Side-chain swaps in a minibinder against a STAS domain protein

The target was a STAS domain-containing protein from the Patescibacteria group. Its site combined a patch of helices and short loops with a long stretch near the C-terminus.

Target sequence: MKIYKDQDSTIINAAELLATIISSRDVADVLETEIKKADSKSVVLDFDNVKFISRSAAHALLLLKDKLKNKFWHKTDMSFINANKDVLEMLRIVAANRAYPKNEKPDFNPEKIDINSLLEETPV

Starting binder, 80 residues in three helices: SELEEKVIALLEELEEDIERGELTAFVFEVQWMFFLKLIKEFRTYKFKSLEEMKEIVRLRKEFHDKFFKEFDKFMKKANN

The two are predicted to dock like this:
């Protein structure tokens, strides 16, 4: 169900083990604990039914992925499957920044939004 | 609701980034990008009640105010 192990491979259902909205850095600690118990050469993190992942959670998962790959002993390859568009975009954006960090000054000019005008929209 | 949970997640992440002192250019860009995505989702979301809608708007206002407070501080430092 949330964890399936077959020989040297383990599949972890992220929505079942963690949440459908993954928003805490601590999710990496929960996942690492389960990966250590499984002691598999390959772990697949299945994002089926995951609706959203936060930037900090995505960062923590990618750190864990690198940590597991770069161990001197008992290396584990972690891969991601079934990520929806939003989850995949977040993972890719964070991964790109880890590989090629942007400069210190943001290259965007956010425009303030009149939040009160949103209350004037049609009610449910 | 799913939308409310996403807004709460974004707000809590911002608050944690403030507390940890981890606000970088990249962090601001991603936070704003996803905040705008949630605004688009709000426009098409079918709210179950007016109270649900008002709570989500309240949370978005809280995020918006905190975001710009921190962004303005960050930009002042970056320009020095």

Binder helix 1 lay against target R25, F52 and R55, helix 2 reached target M90, I93 and F108, and helix 3 followed the target from K105 to L119. All structures and effects of swaps were inferred from computational predictions rather than measured. Each variant was made from, and compared with, the best design so far, called the working design.

1. A78L, applied to the starting binder, yielded equivalent predicted binding. In helix 3, alanine had only grazed target K105, whereas leucine rested against E104 and K105. Binder A25 and M75 lost contacts with that same stretch, so the gain may have been offset. The swap was not kept.

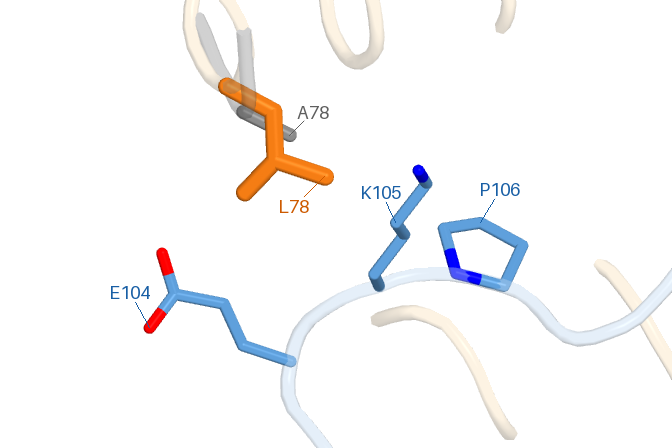
A78L beside target E104, K105 and P106, with the old side chain gray, the new one orange and target residues blue. Only one of the repeated predictions is pictured each time, with dashes for its possible hydrogen bonds; the text follows the consensus of the predictions, so the two can differ.

2. F74Y came out as probably indistinguishable from the working design in predicted binding. Either ring at this helix 3 position lay against target P106. The added hydroxyl formed a hydrogen bond to the target backbone at E104, but with no evident benefit, so phenylalanine stayed.

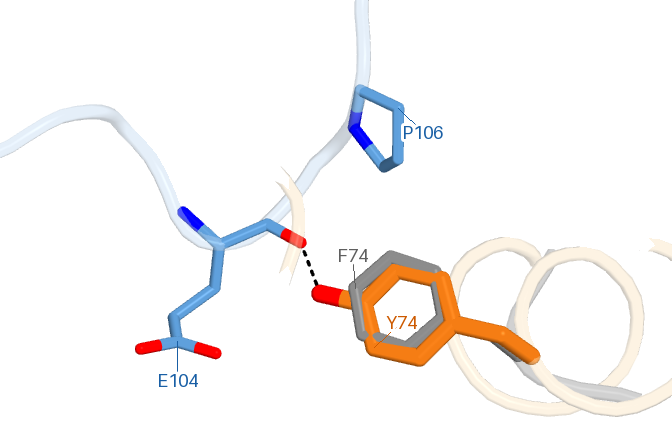
F74Y with target E104 and P106.

3. K6E was predicted to be binding-neutral. The helix 1 lysine had leaned on target F52, and glutamate kept that contact while also reaching I21. Tolerance of a charge reversal suggested that charge mattered little here. The working design was unchanged.

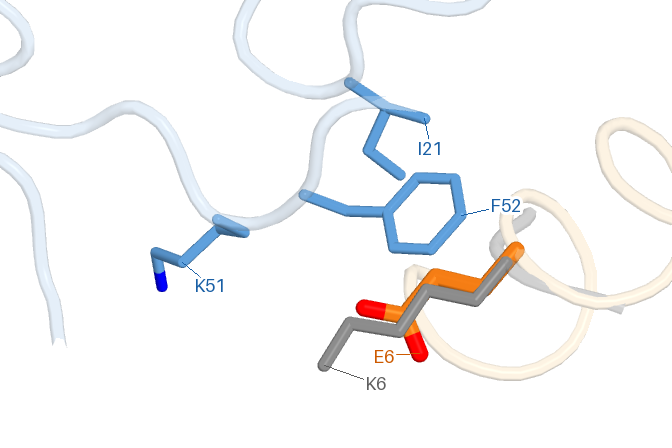
K6E near target I21, K51 and F52.

4. The binder bearing R60L was predicted to engage the target more tightly than the working design. In helix 3, arginine had only brushed target L118, and leucine was similarly marginal against I115 and L118. Elsewhere, binder F35 gained contact with target I115, and binder R43 met target L118 and formed a salt bridge with E121. That bridge had also appeared in the neutral variants, so a likelier explanation was that replacing a charge beside hydrophobic residues let the neighbors pack better. R60L was carried forward.

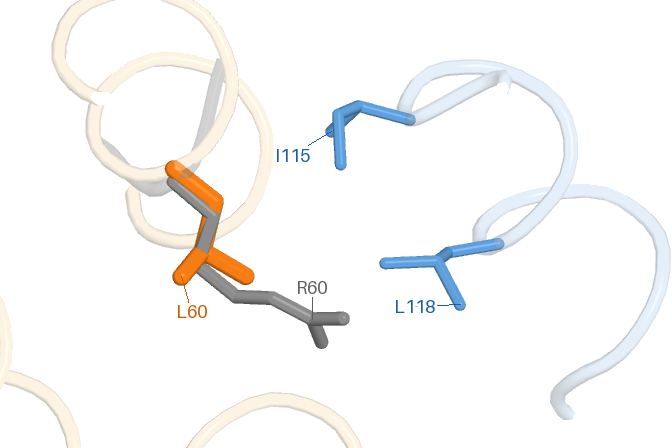
R60L with target I115 and L118.

5. M33Y+A78L yielded a binder modelled as tighter. In helix 2, methionine had touched target I93; tyrosine kept that contact, lay against E89 and hydrogen-bonded to it. Binder L78 again met target E104 and K105. A phenol suits a spot where a hydrophobic side chain adjoins a carboxylate, and A78L alone had been neutral, which pointed toward Y33 without excluding a joint effect. Both swaps entered the working design.

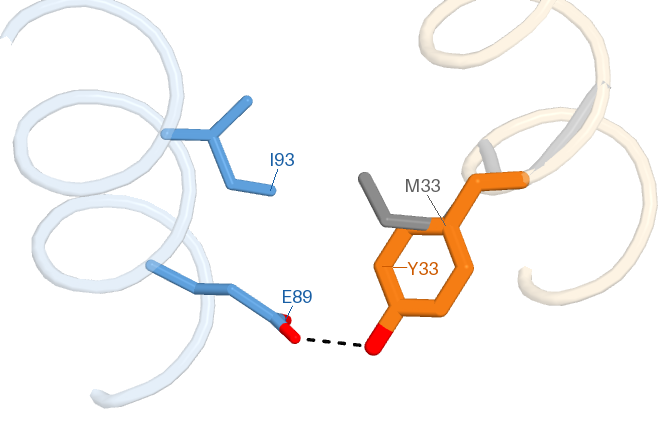
M33Y with target E89 and I93.

6. A9Y+R20Y came out far looser in the prediction and was dropped. In helix 1, the small A9 had sat at the fringe of target I21, S23 and F52. Tyrosine pressed against I21 and F52, while binder E2, E5 and K6 lost their contacts, as though its bulk had displaced that end of the helix. Binder Y20 also lost the contact arginine had made with target R25. Neither swap could be blamed separately.

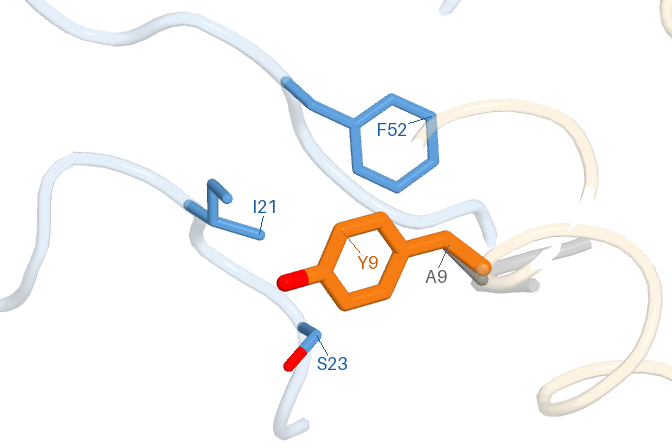
A9Y beside target I21, S23 and F52.

7. E2Q+L36V was computed to be binding-neutral. Glutamine at the start of helix 1 touched target K51 as glutamate had. In helix 2, the shorter valine gave up leucine's glancing contact with target I113. Neither the charge nor that contact seemed important, and the pair was not kept.

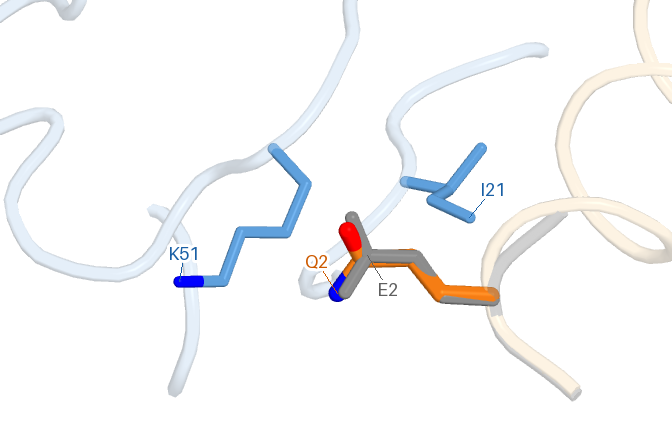
E2Q near target I21 and K51.

8. The binder bearing K61S was expected to engage the target about as tightly as the working design. Serine in helix 3 still touched target I115, suggesting that lysine's length and charge were dispensable there. With nothing gained, lysine stayed.

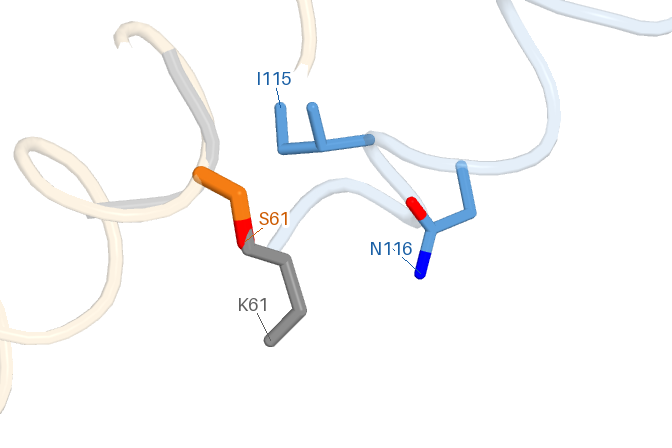
K61S with target I115 and N116.

9. F26Y+Y33M, both in helix 2, yielded a looser predicted binder. Binder F26 had nestled among target R55, I93, V94, N97 and K102; tyrosine retained R55 and N97 and reached Y100, but left the others. Returning binder position 33 to methionine kept target I93 but removed the hydrogen bond to E89. Binder E29 also lost its salt bridge to target K102. Either swap could have been responsible, and both were discarded.

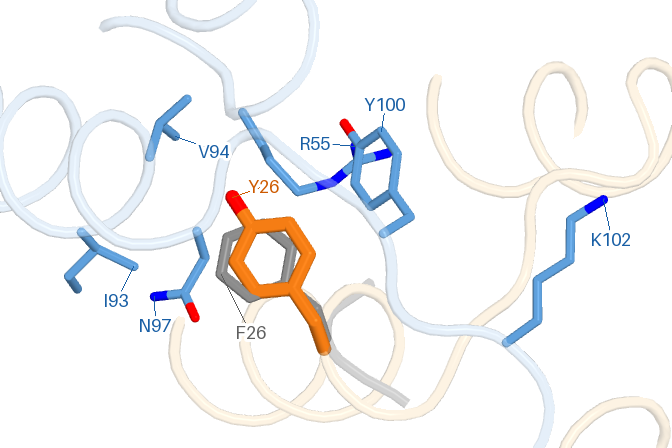
F26Y among target R55, I93, V94, N97, Y100 and K102.

10. K6Q+F71A was flagged by the prediction as probably looser than the working design. Glutamine preserved the contact with target F52, but alanine in helix 3 lost the phenylalanine's hold on target P106, F108 and P110. Aromatic rings pack well against prolines and other rings, making F71A the likelier cause, although it was not tested alone. Neither swap was kept.

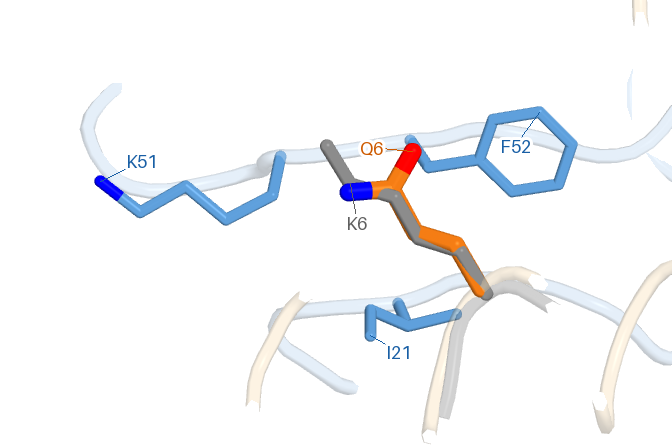
K6Q near target I21, K51 and F52.

11. R43K was binding-neutral in the model. Lysine in helix 2 stayed against target L118 but lost arginine's salt bridge to E121, another sign that this bridge contributed little. The working design retained arginine.

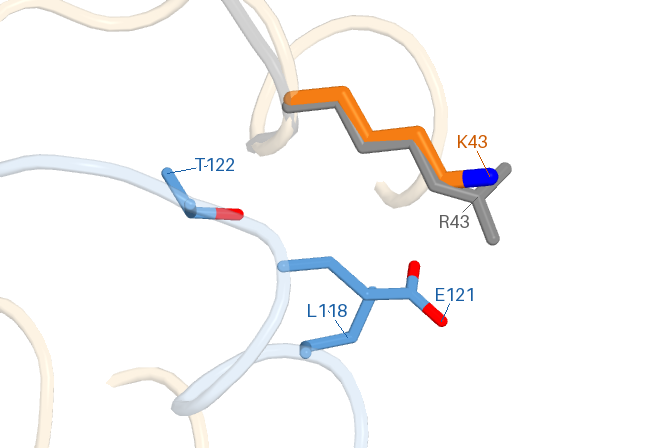
R43K with target L118, E121 and T122.

12. The binder bearing Y33W was predicted to engage the target less tightly. Tryptophan covered target E89 and I93 and added M90, but made no hydrogen bond to E89. Binder F34 meanwhile lost contact with target M90. The larger ring may have crowded its neighbor as well as sacrificing the hydroxyl, and it was rejected.

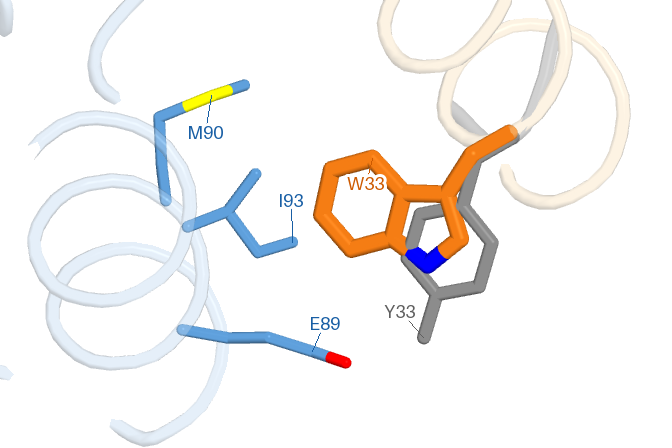
Y33W beside target E89, M90 and I93.

13. Y33A yielded a binder computed to be looser, so tyrosine stayed. Alanine made no lasting contact, leaving both target E89 and I93. Of the residues tried at this position, only tyrosine hydrogen-bonded to target E89, which plausibly explained its advantage over both smaller and larger side chains.

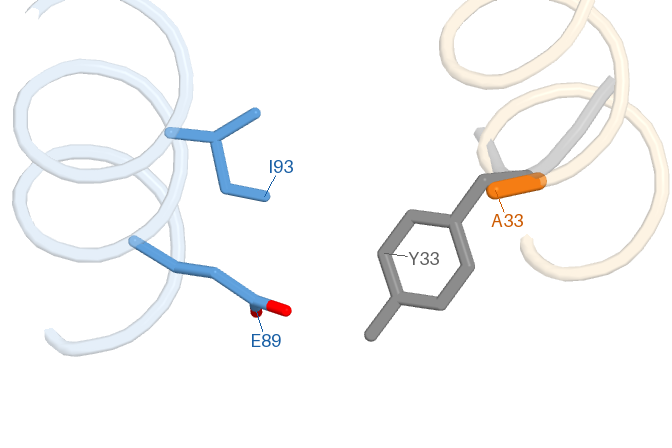
Y33A with target E89 and I93.

14. F74Y, retried on the updated working design, was probably indistinguishable from it in predicted affinity. The ring again kept target P106 and added a hydrogen bond to the E104 backbone. Such a bond may only repay the cost of taking water away from its partners. The swap was not adopted.

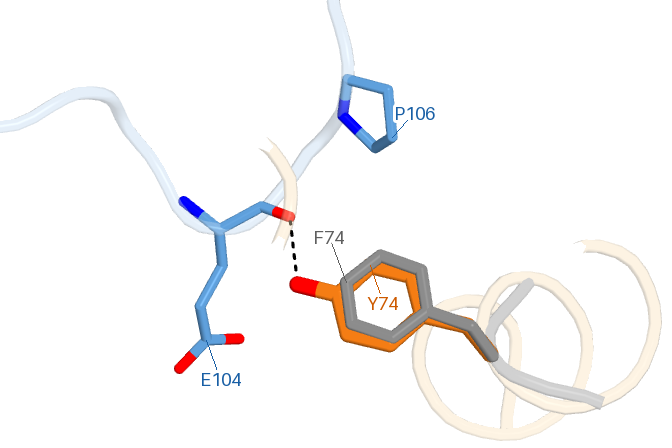
F74Y beside target E104 and P106.

15. R20K was predicted to be binding-neutral and was not kept. Lysine no longer rested against target R25 as arginine had, though it still placed a positive charge nearby. That packing therefore looked dispensable, which cast more suspicion on A9Y in variant 6 without clearing R20Y.

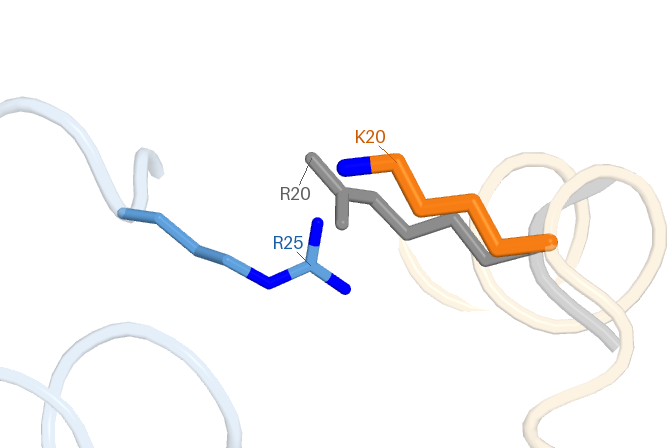
R20K with target R25.

16. The binder bearing F34Q was modelled as engaging the target more tightly than the working design. In helix 2, phenylalanine had contacted target F52, M90 and I93. Glutamine gave up I93, kept the other two and hydrogen-bonded to the target backbone at I53. Its amide apparently satisfied a polar backbone group within an otherwise hydrophobic patch, which a phenyl ring could not do. F34Q was carried forward.

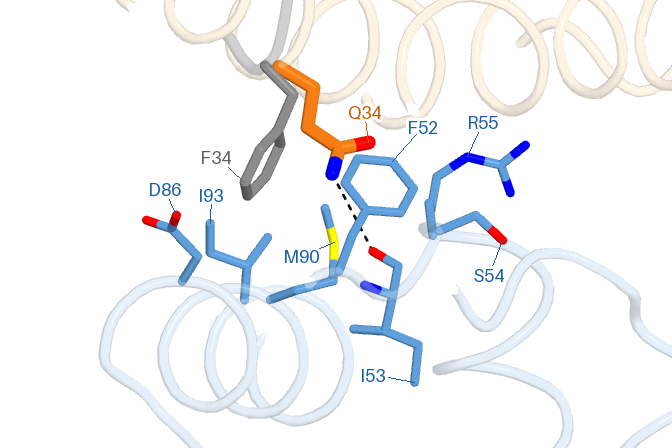
F34Q among target F52, I53, S54, R55, D86, M90 and I93.

17. A25I+L50Y yielded predicted binding equivalent to the working design's. Isoleucine in helix 2 kept alanine's contact with target P106 but lost E104, and binder F71 and F74 came away from target P106. In helix 3, tyrosine only skimmed target L119 and V124, much as leucine had skimmed V124. The contacts did not explain why those losses cost nothing. The pair was set aside.

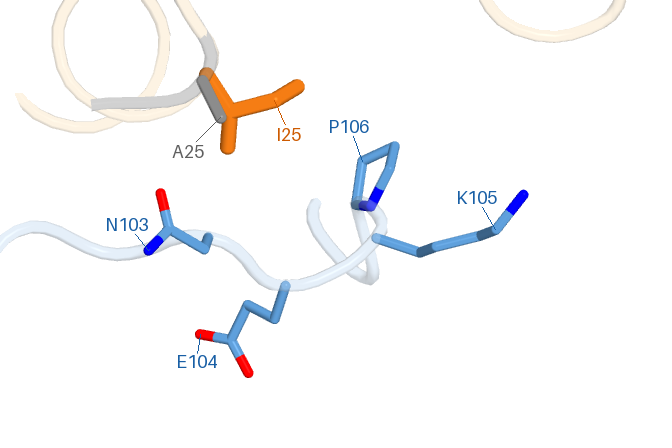
A25I near target N103, E104, K105 and P106.

18. K37Y came out as probably looser in the prediction. The helix 2 lysine had formed salt bridges with target D86 and E89, whereas tyrosine found no stable partner. Binder Y33 also lost its hydrogen bond to target E89 and its packing against E89 and I93. Lysine seemed both to complement the acidic pair and to support its neighbor, and it stayed.

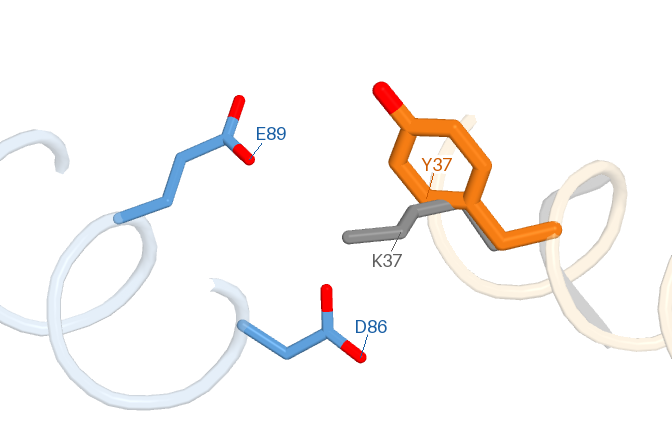
K37Y with target D86 and E89.

19. F26Y on its own was computed to be binding-neutral. Tyrosine kept target R55 and N97 but lost I93, V94 and K102, so the contacts did not account for the tolerance. The result pointed to Y33M as the liability in variant 9, though the working design had since acquired F34Q. Phenylalanine was retained.

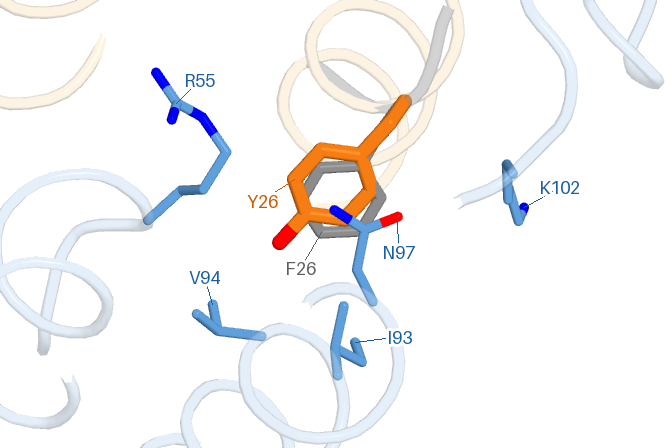
F26Y among target R55, I93, V94, N97 and K102.

The best design overall carried M33Y+F34Q+R60L+A78L. It was predicted to bind far better than the starting binder, and its interface was modelled with confidence.

Final sequence: SELEEKVIALLEELEEDIERGELTAFVFEVQWYQFLKLIKEFRTYKFKSLEEMKEIVRLLKEFHDKFFKEFDKFMKKLNN

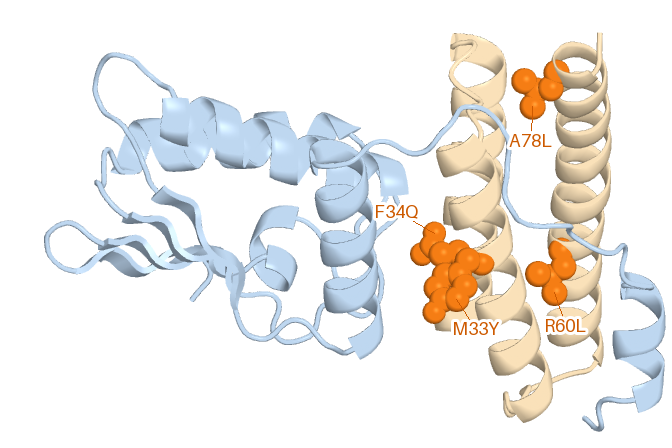
The whole final complex, with the target pale blue, the binder pale orange and side chains that differ from the start as orange spheres.

Against this target, the predictions favored well-placed polar groups on binder helix 2: tyrosine at 33 to span target E89 and I93, glutamine at 34 to reach the target backbone at I53, and lysine at 37 to pair with target D86 and E89. On helix 3 they favored leucine over arginine at 60, beside target I115 and L118, and probably an aromatic ring at 71 against target P106, F108 and P110. Binder L78 showed no benefit alone.

The modelled interface also rested on acidic binder residues E13, E16, D17 and E22 facing target R25 and R55, and on binder F28, W32, F67 and F68 lining the target loop around F108 and P110, although none of these was varied. The predictions argued against methionine, alanine or tryptophan at binder position 33, against trading the charge at 37 for tyrosine and, less certainly, against bulk at 9. Swaps at binder positions 2, 6, 43, 61 and 74 appeared to matter little, so an extra contact or hydrogen bond was not by itself a reason to expect tighter binding.